# CutA and its antibody Fv: notes on the interface

## The covered surface

The binder covered a patch of the target made of helix faces and a neighboring loop rich in histidine, proline and tyrosine. The patch mixed greasy leucines with polar and charged side chains. The target was the divalent-cation tolerance protein CutA from Parashewanella, and the binder was an antibody Fv with one heavy-chain and one light-chain variable domain. Structures and the direction of each binding change were computed, and neither was confirmed by measurement. Residues were numbered sequentially along each chain, not by an antibody scheme.

Target sequence: MISTDKQLHLLITSVADLDQAKTLAKLLVNSKLAACVQCYPQVSSIYLWKGEICEDQEVILHIKCLKKHMPKLEKLIENHHPYDTPELIALPIDQSSEPYLDWIKTSTQP

Starting binder, the first current lead: VH: EVQLQQSGADLVKPGASVKLSCTASGFTIANKFMHWVKQRPEQGLEWIGRIYPSRDATKYDPKFQGKATITTDTSSNTAYLQLSSLTSEDTAVYYCASLLSWEHLVIGYWGQGTSVTVSS VL: DIQMTQSPASLSASVGETVTITCRASGNILSYLAWYQQKQGKSPQLLVYSASTLADGVPSRFSGSGSGTQYSLKINSLQPEDFGSYYCQHVFALPYTFGGGTKLEIK

Computed backbone of the complex, before any changes:
């Protein structure tokens, strides 16, 4: 395990179903801004809305990318996301295996 | 069978507003992008905007901000386009359209169009 | 915003000829491009999506090609029913702009 020096990031967003998730995932990978997108189906999102507990079924996207590409990824997601105010959060990945970091770098040359 | 049935032609005066409708059959609009497209006489196609009905989420071409308002009623499977402060530049045929599938992100189904004429 | 420059604006051709219509995008659209045919007084109809995939029911004399910023629609052996207007549209970024159109007329 090596330090990524905060180069490697995980972006997280969610959409209503797997078809929407795959469409967004393919766009992000085809743009070469993301190296990999993992889609996690059948997530229950539970939250308060107008004083009531709401439950929605969603699909979570885990987007592996480099920090330097995040501004363009954010714009691309905003433009194509079905929601007005989608969940979009980022986590720095502190460590990874060296071959994996190298693969991310070679896969994300837009 | 997929169909988008639009409301009939309108003749309206400058400064008024008009609300066009587009009712889908053969599919449910709730989880589809619904689009509106403008075509002035003898001119090309202009994308106005889209809506994702289940979240009431709209996106517009900046040229139509303030002119166009896209809404839906998912219980009647109907999309609407409201045009405000009408001028002669709004004289056009307006098409509703829907996403063919999420895989393609492309407009595949089109309504028959609604002619709006703005005359003094 | 990504602009689509479509050429030619009009084209005269005879039945049996082969014609090519082009669209240039002001930025890379990654083949997120569609072609539509619109006959006089009718709604547009999808011909090609993803730059090169024919929509169901479209004759094989139509073909789309291109990548990046340059795209083409080719119509081999024109038939009488092919005359009308043609439009490209990208669906890569908002707004989803159309090309200016090409009117294809019989010579």
């Amino acid at each position: 395990m090596i330090s990524t020096d905060k180069q490697l990031h995980l972006l997280i967003t969610s959409v209503a179903d797997l078809d929407q998730a795959k469409t967004l995932a393919k766009l992000l990978v085809n743009s070469k801004l993301a190296a990999c997108v993992q889609c996690y189906p059948q997530v229950s999102s539970i939250y308060l809305w107008k004083g009531e507990i709401c439950e929605d079924q969603e699909v979570i996207l885990h987007i592996k990318c480099l920090k330097k590409h995040m501004p363009k990824l954010e714009k691309l997601i905003e433009n194509h996301h079905p929601y007005d105010t989608p969940e979009l959060i980022a986590l720095p990945i502190d460590q990874s295996s060296e071959p994996y970091l190298d693969w991310i770098k070679t896969s994300t040359q837009p | 069978e997929v169909q988008l049935q639009q409301s009939g032609a309108d003749l309206v005066k400058p400064g008024a507003s008009v609300k066009l409708s587009c009712t889908a059959s053969g599919f449910t609009i709730a989880n589809k992008f619904m689009h509106w497209v403008k075509q002035r006489p003898e001119q090309g196609l202009e994308w106005i905007g889209r809506i994702y009905p289940s979240r009431d989420a709209t996106k517009y071409d900046p040229k139509f901000q303030g002119k166009a308002t896209i809404t839906t009623d998912t219980s009647s499977n109907t999309a609407y386009l409201q045009l405000s402060s009408l001028t002669s530049e709004d004289t056009a045929v307006y098409y509703c359209a829907s996403l063919l599938s999420w895989e393609h992100l492309v407009i595949g189904y089109w309504g028959q169009g609604t002619s709006v004429t703005v005359s003094s | 915003d990504i602009q689509m420059t479509q050429s030619p604006a009009s084209l005269s051709a005879s039945v049996g000829e082969t014609v090519t219509i082009t669209c240039r995008a002001s930025g890379n659209i990654l083949s997120y491009l569609a072609w539509y045919q619109q006959k006089q007084g009718k709604s547009p109809q999808l011909l090609v999506y993803s730059a090169s995939t024919l929509a169901d029911g479209v004759p094989s004399r139509f073909s789309g090609s291109g990548s990046g910023t340059q795209y083409s629609l080719k119509i081999n052996s024109l038939q009488p029913e092919d005359f009308g207007s043609y439009y490209c549209q990208h669906v890569f970024a908002l707004p989803y702009t159309f090309g200016g159109g090409t009117k294809l007329e019989i010579k």

In the starting model, heavy-chain Arg50, Tyr52, Arg55 and Ala57 lined the target loop from Asn79 to Asp84. Heavy-chain Trp102 and Leu105 met the helix bearing target Asp19, Gln20 and Thr23. Light-chain Leu30, Tyr32, Phe92 and Leu94 covered target residues that included Leu27, Ser31, Leu76 and Asn79.

## Aromatic contacts across both chains

The variant combining heavy-chain phenylalanine 33 to glutamine with light-chain tyrosine 32 to phenylalanine was predicted to lose a great deal of affinity against the current lead, which stayed in place. Phe33 had rested against target Pro82, and Tyr32 against target Leu27. The model found no dependable placement for the variant. Polar glutamine was probably a poorer partner for proline than an aromatic ring, but the two edits were never separated here.

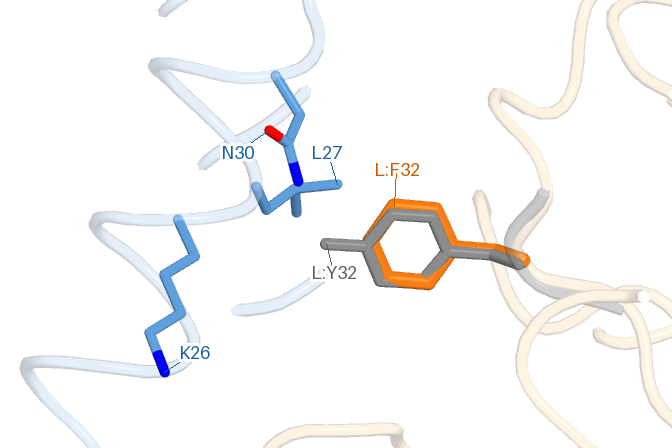
Light-chain tyrosine 32 to phenylalanine near target Lys26, Leu27 and Asn30, laid onto the earlier pose, with the old side chain gray, the new one orange and target residues blue. In every panel, a dashed line is a polar contact in that particular model; only those that persist from model to model count as bonds in the text.

The variant with heavy-chain tyrosine 52 to alanine and glutamate 103 to glutamine was predicted to bind the target far worse than the current lead, so neither edit was kept. Tyr52 had hydrogen-bonded to target Gln20 and touched Pro82 and Tyr83, while Glu103 made only slight contact with target Thr23 and Lys26. Alanine had neither ring nor hydroxyl to replace the tyrosine contacts, a likely cost, though the share of each edit stayed unknown. The predicted pose was unreliable.

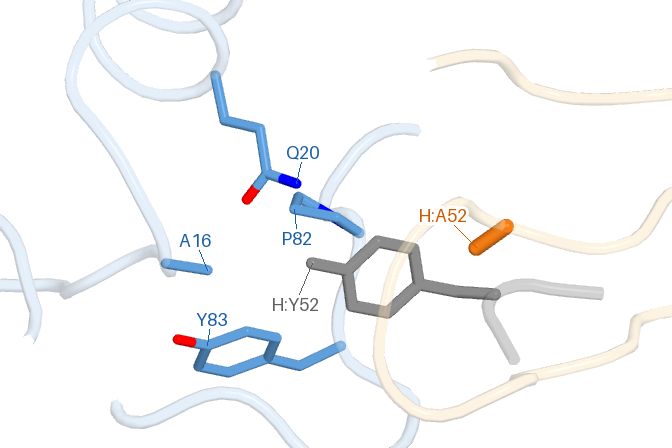
Heavy-chain tyrosine 52 to alanine near target Ala16, Gln20, Pro82 and Tyr83.

Edit: heavy-chain tryptophan 102 to leucine. Predicted binding: greatly weakened relative to the current lead, which was retained. Trp102 had spread over target Asp19, Gln20 and Pro82, and its backbone had hydrogen-bonded to Thr23. No trustworthy arrangement emerged with leucine. The smaller, non-aromatic side chain probably could not cover the same area.

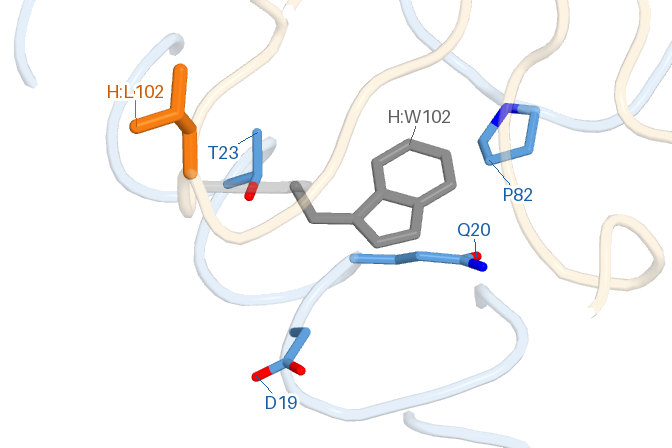
Heavy-chain tryptophan 102 to leucine near target Asp19, Gln20, Thr23 and Pro82, laid onto the earlier pose.

Our model estimated that light-chain leucine 30 to asparagine together with phenylalanine 92 to histidine severely diminished binding, and the current lead did not change. Leu30 had touched target Asn30 and Ser31. Phe92 had sat against target Leu27 and Leu76, with a backbone hydrogen bond to His80. Both replacements were more polar, which may have suited the leucines poorly, but the effects could not be divided and the new pose was uncertain.

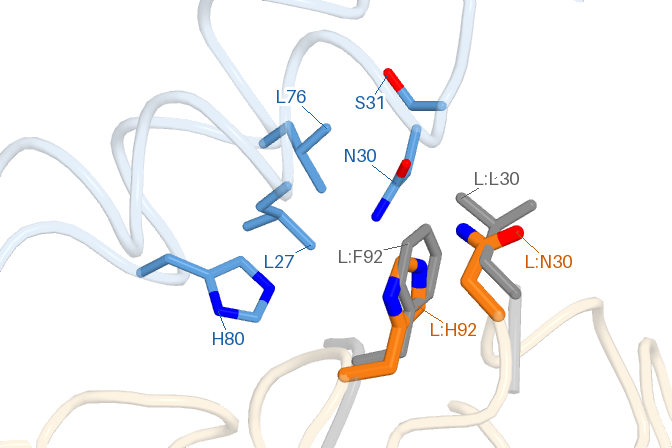
Light-chain phenylalanine 92 to histidine and leucine 30 to asparagine near target Leu27, Asn30, Ser31, Leu76 and His80.

## Heavy-chain CDR-H2 beside the histidine-proline loop

Heavy-chain arginine 50 to aspartate was expected to lower affinity for the target sharply, and the current lead was kept. The arginine side chain had hydrogen-bonded to the backbone of target Asn79 and His81. Aspartate was shorter and carried the opposite charge, so it probably could not stand in for those bonds. The model did not settle on a reliable position for it.

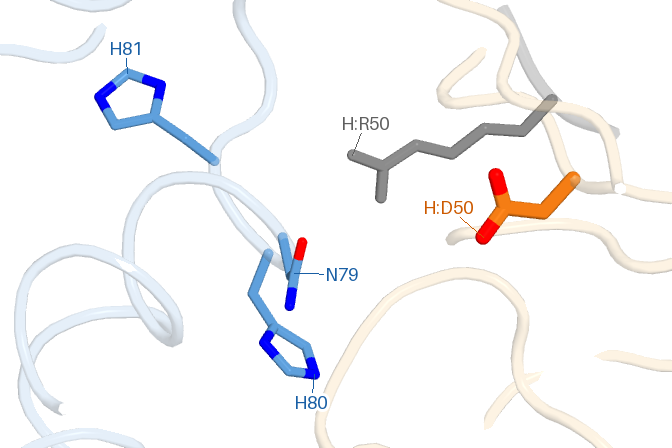
Heavy-chain arginine 50 to aspartate near target Asn79, His80 and His81.

In the heavy-chain tyrosine 52 to tryptophan variant, recognition of the target was predicted to be far poorer than in the current lead, which again stood. Tyr52 had contacted target Gln20, Pro82 and Tyr83 and hydrogen-bonded to Gln20. Tryptophan kept an aromatic surface but was bulkier, and the extra size may not have been accommodated. With no dependable pose, that remained a guess.

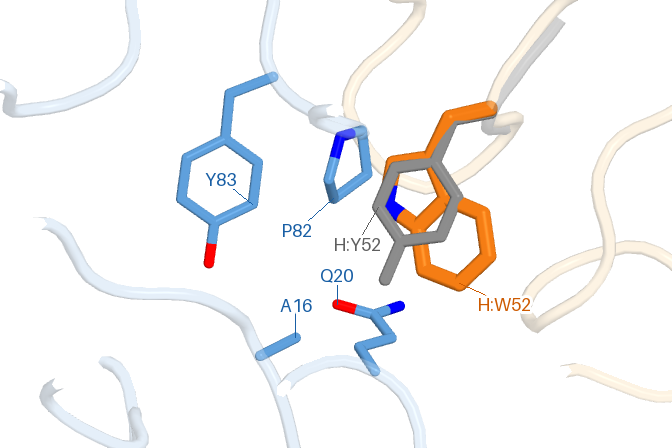
Heavy-chain tyrosine 52 to tryptophan near target Ala16, Gln20, Pro82 and Tyr83.

The variant carrying heavy-chain arginine 50 to tyrosine and heavy-chain aspartate 56 to serine was predicted to lose much of its affinity, and the current lead remained. Arg50 had bonded to the target backbone at Asn79 and His81, whereas the binder's Asp56 only grazed target Asp84. Tyrosine lacked arginine's positive charge and probably replaced its bonds poorly. The two edits were not tested apart, and their placement was unclear.

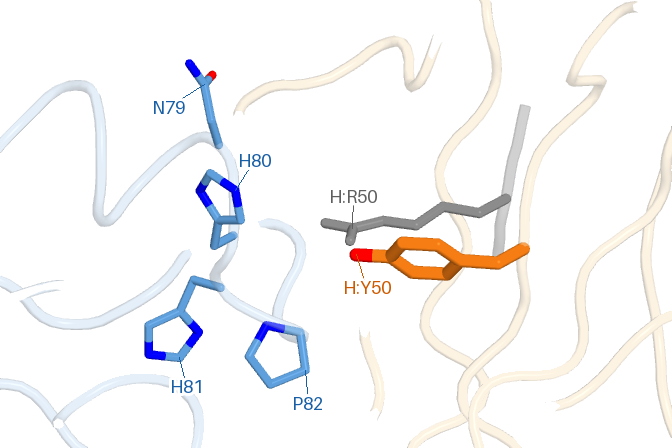
Heavy-chain arginine 50 to tyrosine near target Asn79, His80, His81 and Pro82.

The variant with heavy-chain arginine 50 to phenylalanine and light-chain leucine 94 to isoleucine was predicted to bind the target much worse than the current lead, so both edits were dropped. Phenylalanine could not form side-chain hydrogen bonds like those Arg50 had made to the backbone of target Asn79 and His81, a plausible reason for the drop. Leu94 had touched Asn79, and the effect of its change to isoleucine was not isolated. This pose, too, was poorly defined.

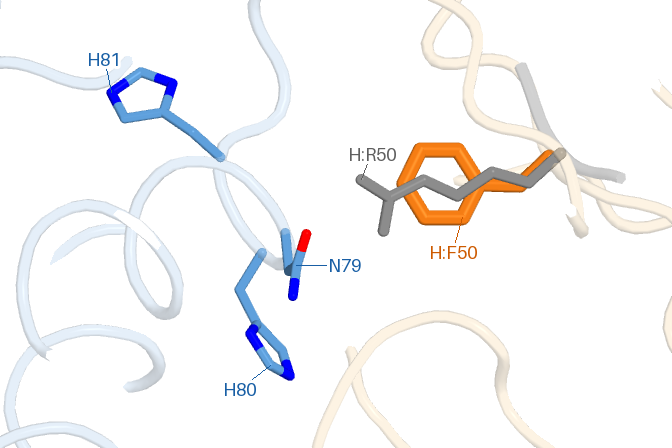
Heavy-chain arginine 50 to phenylalanine near target Asn79, His80 and His81.

## Heavy-chain CDR-H3 on the threonine-leucine helix

Edit: heavy-chain leucine 105 to tyrosine. Predicted binding: improved relative to the current lead, and the edit was carried forward. Leu105 had touched only target Thr23, whereas Tyr105 met both Thr23 and His80. The larger aromatic side chain probably helped by covering more of the target. Elsewhere, light-chain Leu30 lost its contact with target Asn30.

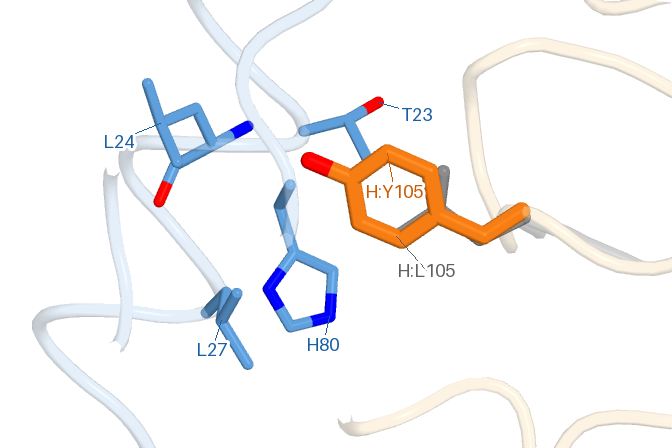
Heavy-chain leucine 105 to tyrosine near target Thr23, Leu24, Leu27 and His80.

Our model estimated that heavy-chain tyrosine 105 to proline greatly diminished binding, so the current lead kept its tyrosine. Tyr105 had been in contact with target Thr23 and His80. Proline was smaller and had no aromatic ring, so it probably gave up much of that coverage. No convincing pose was obtained to show what replaced it.

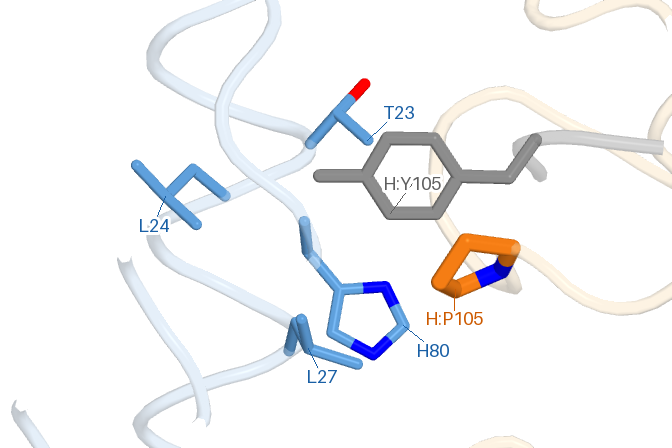
Heavy-chain tyrosine 105 to proline near target Thr23, Leu24, Leu27 and His80.

## Light-chain CDR-L1 and the leucine surface

Light-chain leucine 30 to phenylalanine, paired with light-chain tyrosine 96 to glutamine, was expected to raise affinity for the target, and the pair entered the current lead. Leu30 had touched target Ser31; Phe30 reached both Asn30 and Ser31, perhaps because it was larger. Tyr96 had made slight contact with target Asn79 and His80, and Gln96 made none that lasted. Heavy-chain Tyr105 also gained contact with target Leu27, while heavy-chain Tyr52 lost its contact surface on Gln20. The credit could not be split between the edits.

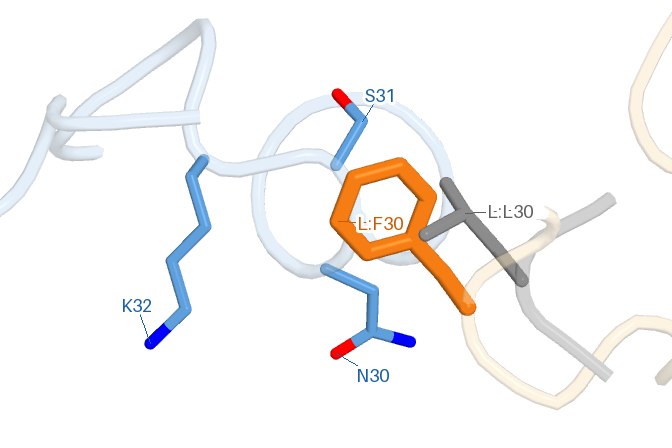
Light-chain leucine 30 to phenylalanine near target Asn30, Ser31 and Lys32.

In the light-chain tyrosine 32 to leucine variant, recognition of the target was predicted to be improved over the current lead, and the edit was kept. Tyr32 had touched target Leu27 and Asn30 and hydrogen-bonded to Asn30 and to the backbone of Leu27. Leu32 gave up those bonds but lay against both Leu27 and Leu76, a greasy match that probably favored it. Heavy-chain Lys59 also gained a salt bridge to target Asp84, while heavy-chain Arg55 lost one to target Asp56.

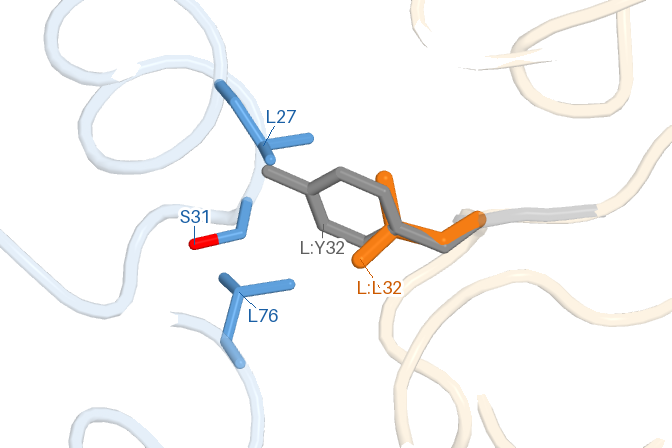
Light-chain tyrosine 32 to leucine near target Leu27, Ser31 and Leu76, with the old binder laid onto the new pose.

## The proline-tyrosine loop

The variant with heavy-chain phenylalanine 33 to tryptophan and arginine 55 to asparagine was predicted to lose a great deal of affinity, leaving the current lead unchanged. Trp33 kept the contacts with target His80 and Pro82 and added His81. Asn55 hydrogen-bonded to the backbone of Pro82 but lost Arg55's contact with target Tyr83, and heavy-chain Ala57 lost Tyr83 as well. Thinner cover over Tyr83 may have contributed, but the contacts did not fully explain so large a drop, nor which edit caused it.

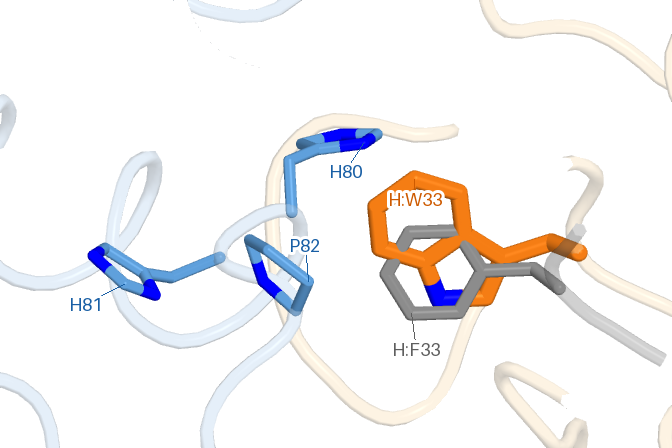
Heavy-chain phenylalanine 33 to tryptophan near target His80, His81 and Pro82.

## Light-chain CDR-L3 over the second helix

The light-chain valine 91 to isoleucine variant was predicted to bind the target better than the current lead, and it became the new one. The backbone at position 91 kept its hydrogen bonds to target Asn79 and His80. Isoleucine also touched His80 with its side chain, so its slightly greater size was the likely advantage.

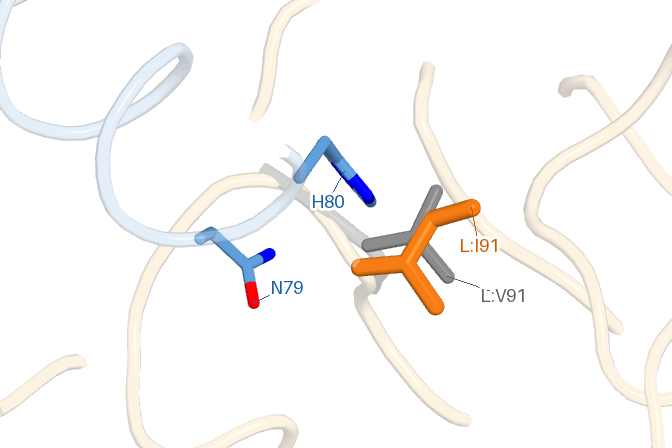
Light-chain valine 91 to isoleucine near target Asn79 and His80.

Edit: light-chain phenylalanine 92 to serine. Predicted binding: greatly weakened relative to the current lead, which was retained. Phe92 had covered target Lys72, Lys75 and Leu76, and its backbone had hydrogen-bonded to Asn79. Ser92 kept only faint contact with Lys75, Leu76 and Asn79. Its small, polar side chain was probably unable to fill the space left by the ring. A regained hydrogen bond from heavy-chain Arg50 to the backbone of His81 did not make up for this.

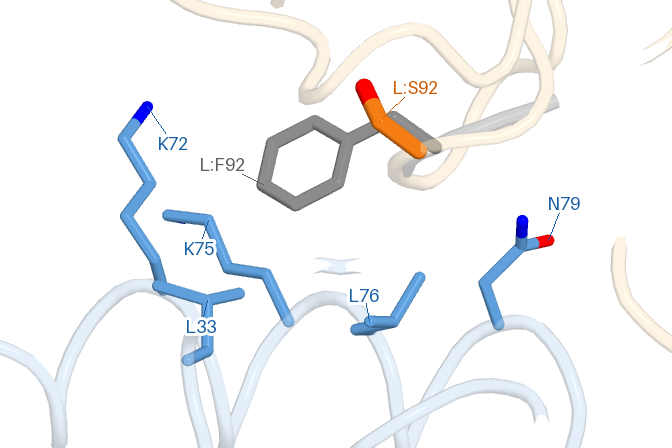
Light-chain phenylalanine 92 to serine near target Leu33, Lys72, Lys75, Leu76 and Asn79.

Our model estimated that light-chain phenylalanine 92 to methionine diminished binding, and the current lead kept phenylalanine. Methionine still touched target Lys72 and Leu76 but lost Lys75 and the backbone hydrogen bond to Asn79. Greasy character alone was apparently not enough to replace the aromatic ring, though the predicted loss was smaller than with serine.

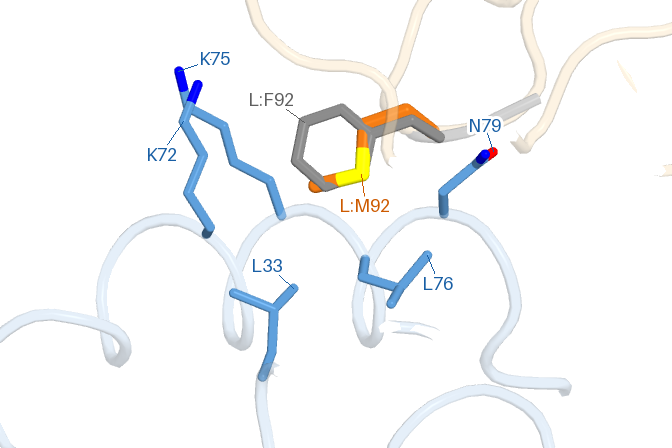
Light-chain phenylalanine 92 to methionine near target Leu33, Lys72, Lys75, Leu76 and Asn79.

## Heavy-chain residues at the loop and helix edges

Heavy-chain arginine 55 to phenylalanine was expected to leave affinity for the target about intact, and the current lead kept arginine. Arg55 had hydrogen-bonded to target Tyr83 and lain against it. Phe55 lost the bond but still covered Tyr83 and added contacts with Ala16 and Pro82. The added nonpolar contact may have offset the missing hydrogen bond.

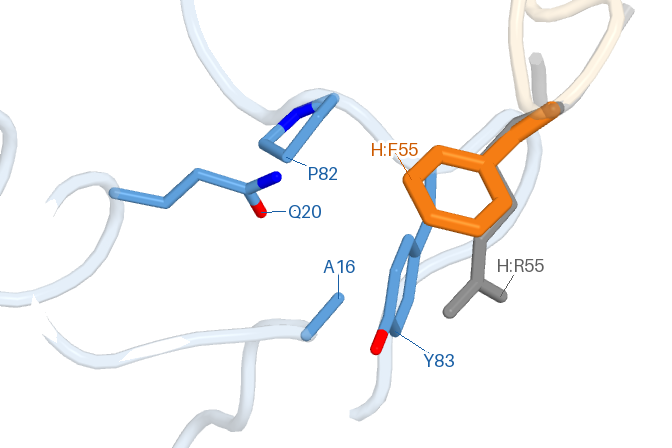
Heavy-chain arginine 55 to phenylalanine near target Ala16, Gln20, Pro82 and Tyr83.

In the heavy-chain glutamate 103 to isoleucine variant, recognition of the target was predicted to be poorer than in the current lead, and glutamate stayed. Glu103 had made only a slight contact with target Thr23, and Ile103 made no lasting one. So small a change in contact did not really explain the result.

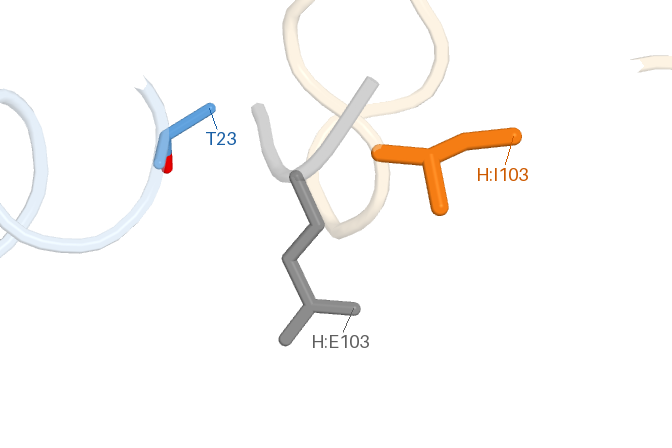
Heavy-chain glutamate 103 to isoleucine near target Thr23.

The last current lead, and the best design overall, was the light-chain isoleucine 91 variant. It also carried heavy-chain Tyr105 and light-chain Phe30, Leu32 and Gln96, and was predicted to bind far better than the starting binder.

Final binder: VH: EVQLQQSGADLVKPGASVKLSCTASGFTIANKFMHWVKQRPEQGLEWIGRIYPSRDATKYDPKFQGKATITTDTSSNTAYLQLSSLTSEDTAVYYCASLLSWEHYVIGYWGQGTSVTVSS VL: DIQMTQSPASLSASVGETVTITCRASGNIFSLLAWYQQKQGKSPQLLVYSASTLADGVPSRFSGSGSGTQYSLKINSLQPEDFGSYYCQHIFALPQTFGGGTKLEIK

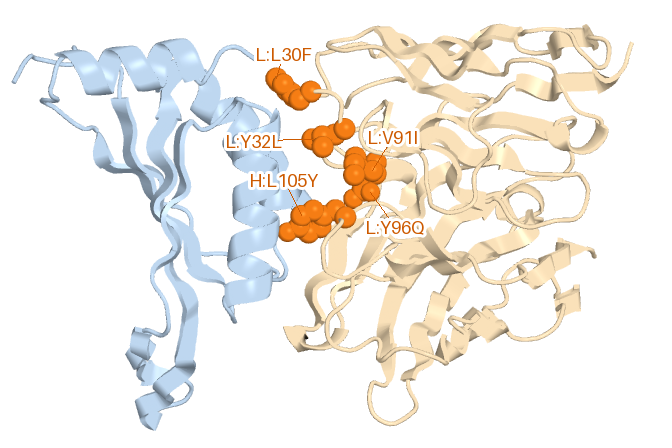
The whole final complex, with the target pale blue, the binder pale orange and the side chains that differ from the start shown as orange spheres.

## What this target wanted from a binder

The predictions favored a binder that kept heavy-chain Arg50. Aspartate alone was sharply unfavorable there, and tyrosine and phenylalanine fared no better, although each came with a second edit. In the final model, Arg50 hydrogen-bonded to the backbone of target Glu78 and Asn79.

Aromatic side chains of particular sizes were favored at several points. Tyrosine was preferred to tryptophan at heavy-chain position 52; alanine also did badly, but only alongside another edit. Tryptophan was strongly preferred to leucine at 102, and tyrosine to leucine or proline at 105. Light-chain Phe92 was favored over methionine and, more strongly, serine. Histidine there was tested only as part of a pair.

Nonpolar side chains suited two light-chain positions: leucine at 32, facing target Leu27 and Leu76, and isoleucine at 91, beside His80. Phe30 and Gln96 were favored as a pair, with their separate effects unresolved. Heavy-chain position 55 accepted arginine or phenylalanine about equally, and both covered target Tyr83.

Some questions stayed open. Changes at heavy-chain Phe33 always came with another edit, so its preference for phenylalanine was only suggested. The same doubt applied to light-chain Leu94. Glutamate was favored over isoleucine at heavy-chain position 103 for reasons the contacts did not show. Overall, the predictions advised against removing Arg50, shrinking the central aromatic residues, or assuming that a larger ring would always fit.